# Nanobody substitutions against molybdopterin synthase catalytic subunit

The nanobody covers a patch of strands and adjoining loops on the molybdopterin synthase catalytic subunit from Actinomycetota. This surface includes two tryptophans, a histidine-proline loop and the stretch leading to the C-terminus. All structures and binding effects described here are computed by a structure prediction model, not measured.

Target sequence: MSAVKRAAVVDEPLDAASHSALVEGPGLGAVVTFCGVVRNHDQDRHVVRLDYEAHPTAETVLRRLVEDCLTRHPADAVAVSHRYGSLTVGDPAFVVAVSSAHRREAFDCAEAIVEVVKTELPMWKHQTFGDGTSEWVASA

Starting nanobody: EVQLQASGGGLVQAGGSLRLSCAASRSIDDILVAGWYRQAPGKQRELVASINFYGSTNYPDSVKGRFAISRDNAENTVYLQMNSLKPEDTAVYYCNTLWTGGENFWGQGTQVTVSS

Numbering runs sequentially along each chain and follows no antibody scheme. At the start, binder Leu32, Val33 and Phe53 lie against target Trp124, while binder Val33, Leu47, Ser50 and Leu98 surround target Trp136.

## 1. Y54S

Binder Tyr54, in CDR2, hydrogen-bonds to the backbone of target Ala54 and rests on target Pro56. With serine here, the variant is predicted to bind far worse than the starting design. No reliable pose emerges, but serine is probably too short to replace the ring against the proline.

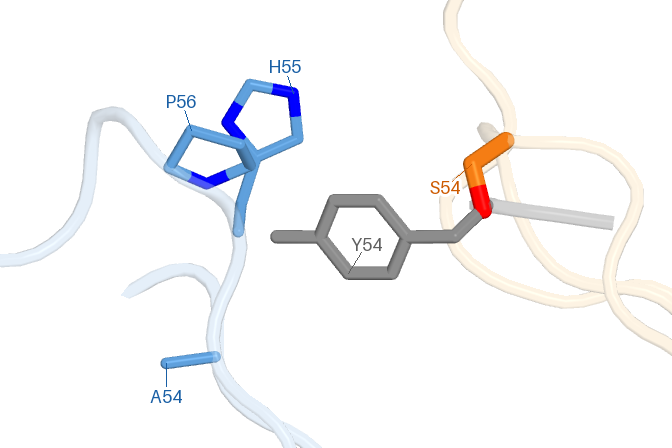
Y54S beside target Ala54, His55 and Pro56, with the old side chain gray, the new one orange and target residues blue. Only one of the repeated predictions is pictured each time, with dashes for its possible hydrogen bonds; a bond that most other predictions lack is treated as absent in the text.

## 2. N52I

Binder Asn52, also in CDR2, forms a hydrogen bond with target Glu53. The modelled interaction gets much weaker with isoleucine, and the binder's placement becomes uncertain. Isoleucine's side chain cannot donate that bond, which may leave the carboxylate without a partner.

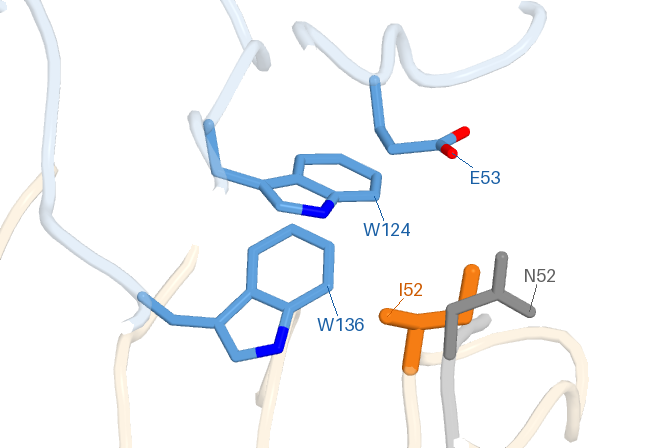
N52I with target Glu53, Trp124 and Trp136.

## 3. G101A

Binder Gly101, in CDR3, only grazes target Thr119. The alanine variant is expected to be a weaker binder. Alanine makes the same faint contact, while binder Phe53 loses its packing against target Trp124. The local contacts do not explain this, though the loop may shift.

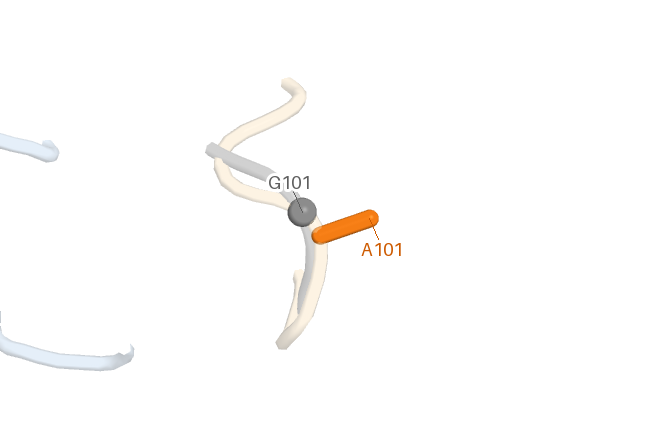
Close-up of G101A in the binder.

## 4. F53W

Binder Phe53, in CDR2, sits against target His55, Pro56 and Trp124. Tryptophan in its place is predicted to make binding far worse. The complex has no dependable pose, and the larger ring may simply not fit among those residues.

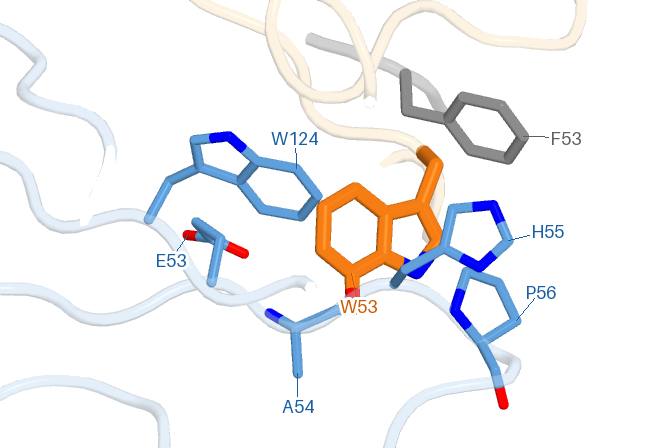
F53W with target Glu53, Ala54, His55, Pro56 and Trp124.

## 5. Y54N, L98F and G102D

Binder Tyr54 engages target Ala54 and Pro56. In CDR3, Leu98 lies against target Trp136 and Val137, and Gly102 brushes target Ala138. With all three replaced, the modelled interaction gets much weaker, and no pose can be trusted. Losing the tyrosine ring could be enough, as Y54S suggests, but the effects cannot be separated.

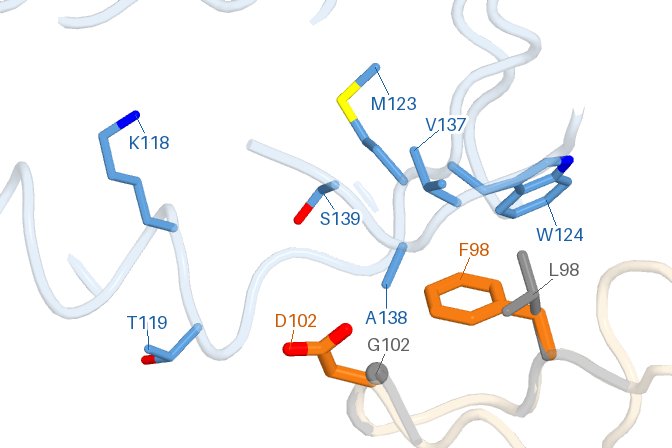
L98F and G102D laid onto the earlier design's pose, near target residues including Thr119, Trp124, Val137 and Ala138.

## 6. G102Q

Binder Gly102 has no side chain and makes only marginal contact with target Ala138. The glutamine variant is predicted to bind better and becomes the running best.

Gln102 hydrogen-bonds to target Ser139 and the backbone of target Lys118, and packs against target Thr119 and Ser139. Binder Tyr54 also gains contact with target Trp124, and binder Leu98 with target Ala138. The long, neutral amide probably helps by reaching polar groups that glycine cannot.

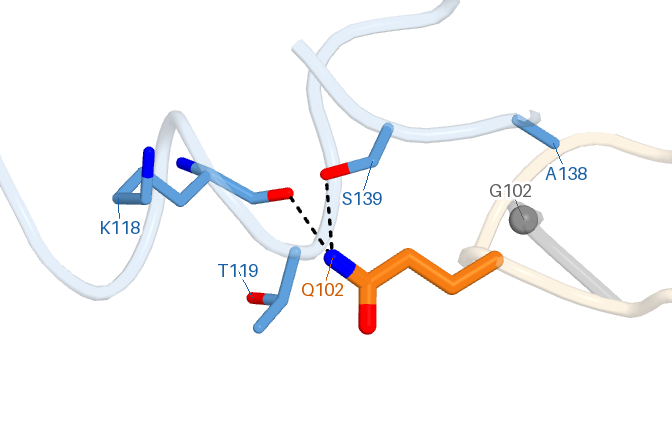
G102Q with target Lys118, Thr119, Ala138 and Ser139.

## 7. L32M, Y54L and E103V

Binder Leu32, in CDR1, touches target Trp124, and binder Tyr54 now meets target Ala54, Pro56 and Trp124. Glu103 in CDR3 has no stable partner. This variant is expected to be a weaker binder than the running best.

Met32 reaches target Ala54, His55 and Trp124, but Leu54 holds no steady contact and Val103 only skims Trp124. Binder Val33 and Phe53 come away from that tryptophan, although binder Leu98 gains it and Gln102 bonds to the backbone of target Met123. The lost tyrosine contacts plausibly outweigh the gains.

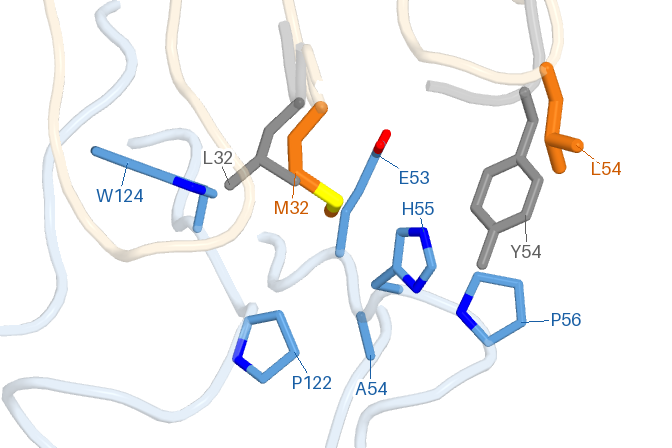
L32M and Y54L with target Glu53, Ala54, His55, Pro56, Pro122 and Trp124.

## 8. V33I, F53R and L98H

Binder Val33, in CDR1, touches both target tryptophans. Binder Phe53 covers target His55, Pro56 and Trp124, and binder Leu98 runs along target Trp136 to Ala138. Predicted binding is far worse after these substitutions, with no settled pose. Two hydrophobic contact residues turn polar and a third grows, so any of them could be responsible.

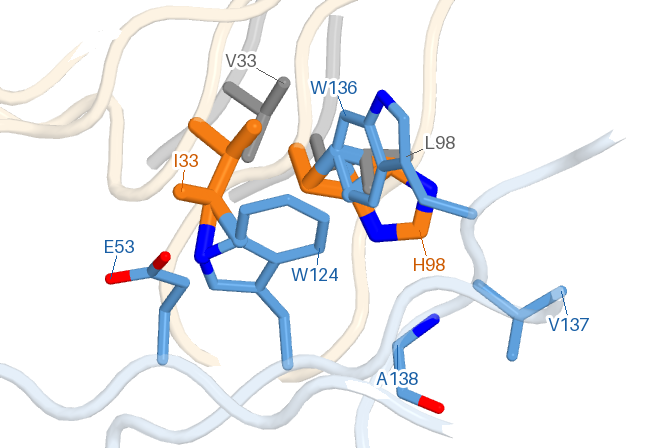
L98H and V33I with target Glu53, Trp124, Trp136, Val137 and Ala138.

## 9. T100Y

Binder Thr100, in CDR3, just reaches target Pro122. With tyrosine, the modelled interaction gets weaker. The ring lies against target His55 and Pro122, and binder Gln102 picks up target Ala138, but binder Tyr54 loses target Trp124. The new packing may come at the expense of the CDR2 fit.

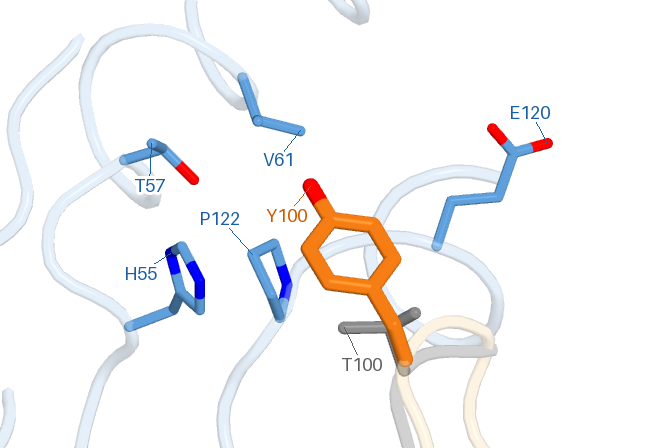
T100Y with target His55, Thr57, Val61, Glu120 and Pro122.

## 10. V33I

Binder Val33, which bridges target Trp124 and Trp136, is now changed alone. The variant is expected to be a much weaker binder and cannot be placed reliably. Isoleucine adds just one carbon, which suggests there is little spare room beside the tryptophans.

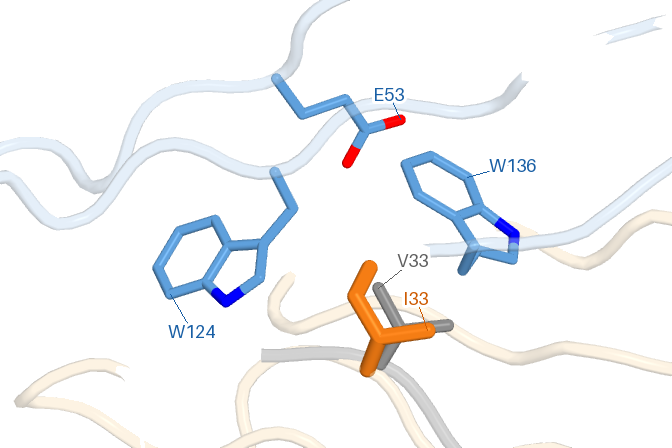
V33I with target Glu53, Trp124 and Trp136.

## 11. S50I

Binder Ser50, in CDR2, both touches and hydrogen-bonds to target Trp136. The isoleucine variant is predicted to bind far worse, and its pose is unresolved. The likely cause is the loss of the hydroxyl, the added bulk, or both.

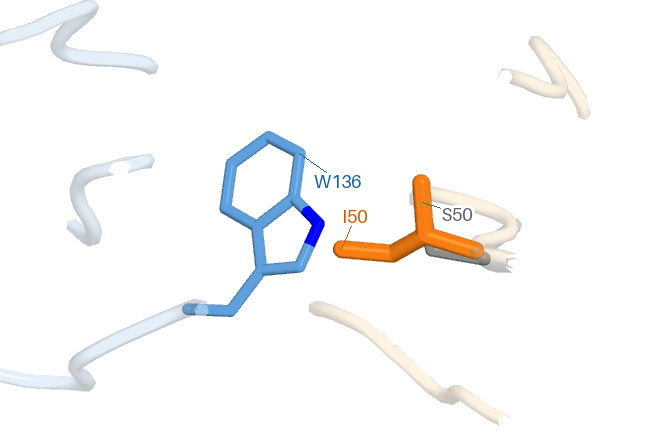
S50I laid onto the earlier design's pose, beside target Trp136.

## 12. N52R, Y54H and Q102W

All three binder residues make hydrogen bonds: Asn52 to target Glu53, Tyr54 to target Ala54, and Gln102 to target Lys118 and Ser139. The modelled interaction gets much weaker when they are replaced, leaving no credible pose. Disturbing several polar contacts at once is a likely cause. Arginine could in principle pair with the glutamate, but no benefit shows in this combination.

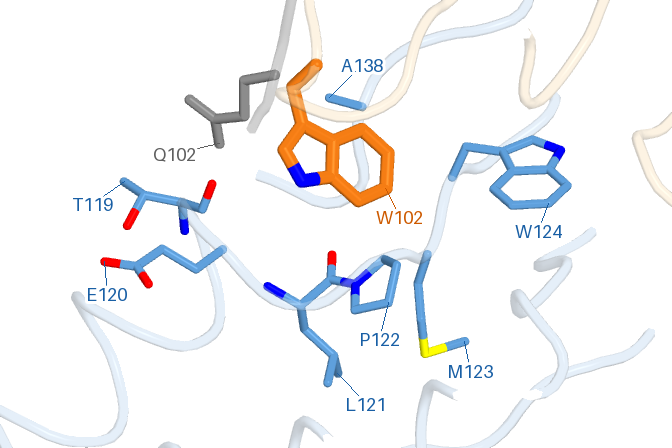
Q102W with target Thr119 through Trp124 and Ala138.

## 13. V33L

Leucine replaces binder Val33 against target Trp124 and Trp136. This variant is predicted to bind far worse, with no well-defined pose. Both leucine and isoleucine keep the site hydrophobic, so their greater size is the probable problem.

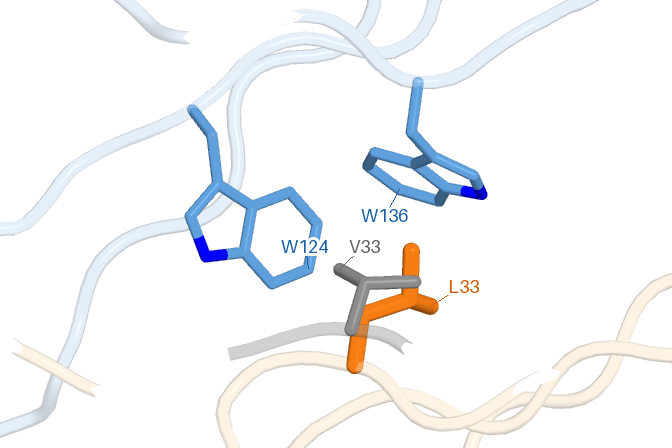
V33L with target Trp124 and Trp136.

## 14. N58D, L98I and T100Y

Binder Asn58, in CDR2, brushes target His126. Binder Leu98 lies along target Trp136, Val137 and Ala138, and binder Thr100 grazes target Pro122. The variant is expected to be a stronger binder, and all three substitutions join G102Q in the running best.

Asp58 and Ile98 keep their predecessors' contacts. Tyr100 packs against target His55 and Pro122 and adds a hydrogen bond to target Thr57 that is absent in variant 9. Binder Leu32, Leu47 and Gln102 gain target His55, Ser134 and Ala138, respectively. Since T100Y alone is unfavorable, one or both of its companions may let the ring settle better, but no single substitution can take the credit.

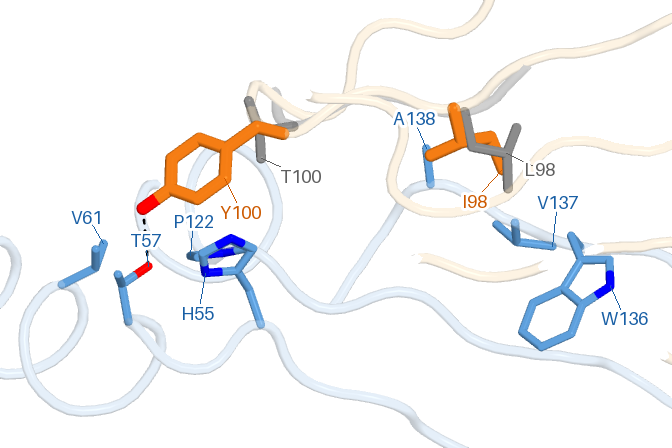
L98I and T100Y with target His55, Thr57, Val61, Pro122 and Trp136 through Ala138.

## 15. L32Y

Binder Leu32 now rests on target His55 and Trp124. With tyrosine, predicted binding gets worse.

Tyr32 keeps Trp124 and hydrogen-bonds to target Glu53. In the framework, Arg45 gains a salt bridge to target Glu135, and Leu47 gains packing with target His126 and a backbone hydrogen bond with target Ser134. However, binder Val33 and Phe53 lose Trp124, and binder Tyr54 loses its bond to target Ala54. The larger ring may tilt the nanobody away from these central contacts.

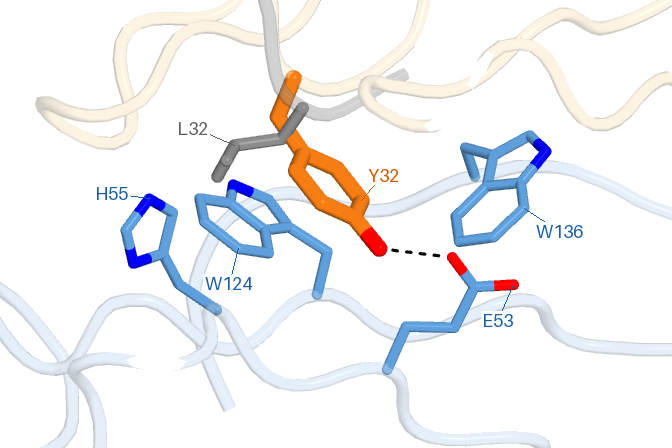
L32Y with target Glu53, His55, Trp124 and Trp136.

## 16. S50R, D58G and I98V

Binder Ser50 bonds to target Trp136, binder Asp58 skims target His126, and binder Ile98 covers target Trp136 to Ala138. A much weaker binder is expected from this combination, and its placement is unclear. Crowding by arginine at position 50 would agree with S50I, though the other substitutions may contribute.

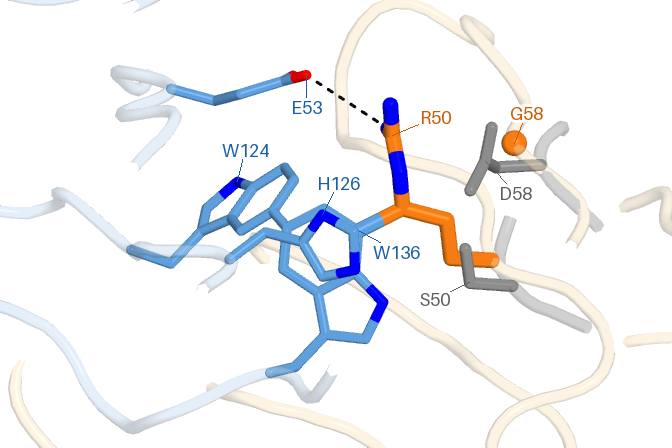
S50R and D58G with target Glu53, Trp124, His126 and Trp136.

## 17. G101S

Binder Gly101 still makes only glancing contact with target Thr119. The modelled interaction gets stronger with serine, and the substitution is kept.

Ser101 has no persistent target contact. Binder Leu47 gains target His126, while binder Gln102 bonds to the backbone of target Met123 and leaves target Ala138. The effect is probably indirect. Alanine is unfavorable here in the starting design, so the hydroxyl or the changed neighbors may matter for loop shape.

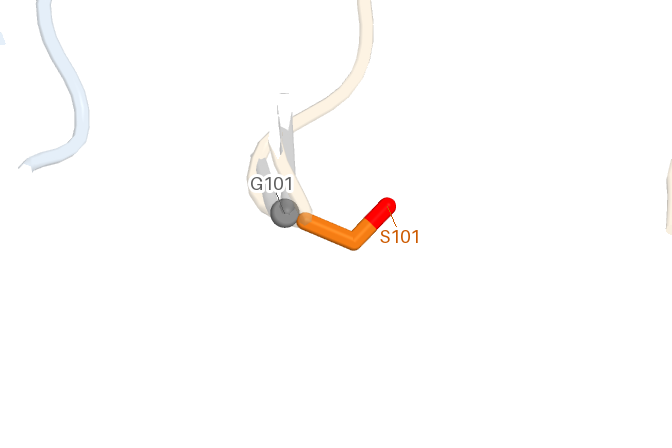
Close-up of G101S in the binder.

## The final design

Variant 17 is the overall best. It carries N58D, L98I, T100Y, G101S and G102Q, has a confidently modelled interface, and is predicted to bind far better than the starting nanobody.

Final sequence: EVQLQASGGGLVQAGGSLRLSCAASRSIDDILVAGWYRQAPGKQRELVASINFYGSTDYPDSVKGRFAISRDNAENTVYLQMNSLKPEDTAVYYCNTIWYSQENFWGQGTQVTVSS

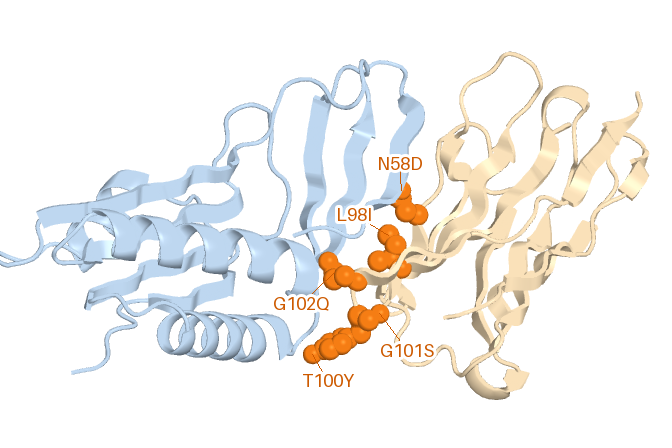
The whole final complex, with the target pale blue, the binder pale orange and side chains that differ from the start as orange spheres.

## What this target wants from a binder

The predictions favor a close fit around target Trp124 and Trp136, with binder Leu32, a compact Val33, a small polar Ser50 and an aliphatic residue at 98. Framework Tyr37 and Leu47 support this patch. Along target Glu53 to Pro56, they favor a hydrogen-bonding Asn52 and the rings of Phe53 and Tyr54 in CDR2.

The predicted gains center on CDR3. Glutamine at 102 reaches the target backbone, at Leu121 and Met123 in the final complex, and serine suits position 101 beside it. Tyrosine at 100 engages target His55, Thr57 and Pro122, but is favored only when introduced together with Asp58 and Ile98.

The predictions argue against enlarging binder positions 32, 33, 50 or 53, making 52 hydrophobic, or replacing Tyr54. They also disfavor variants that gain new contacts while giving up existing packing on target Trp124.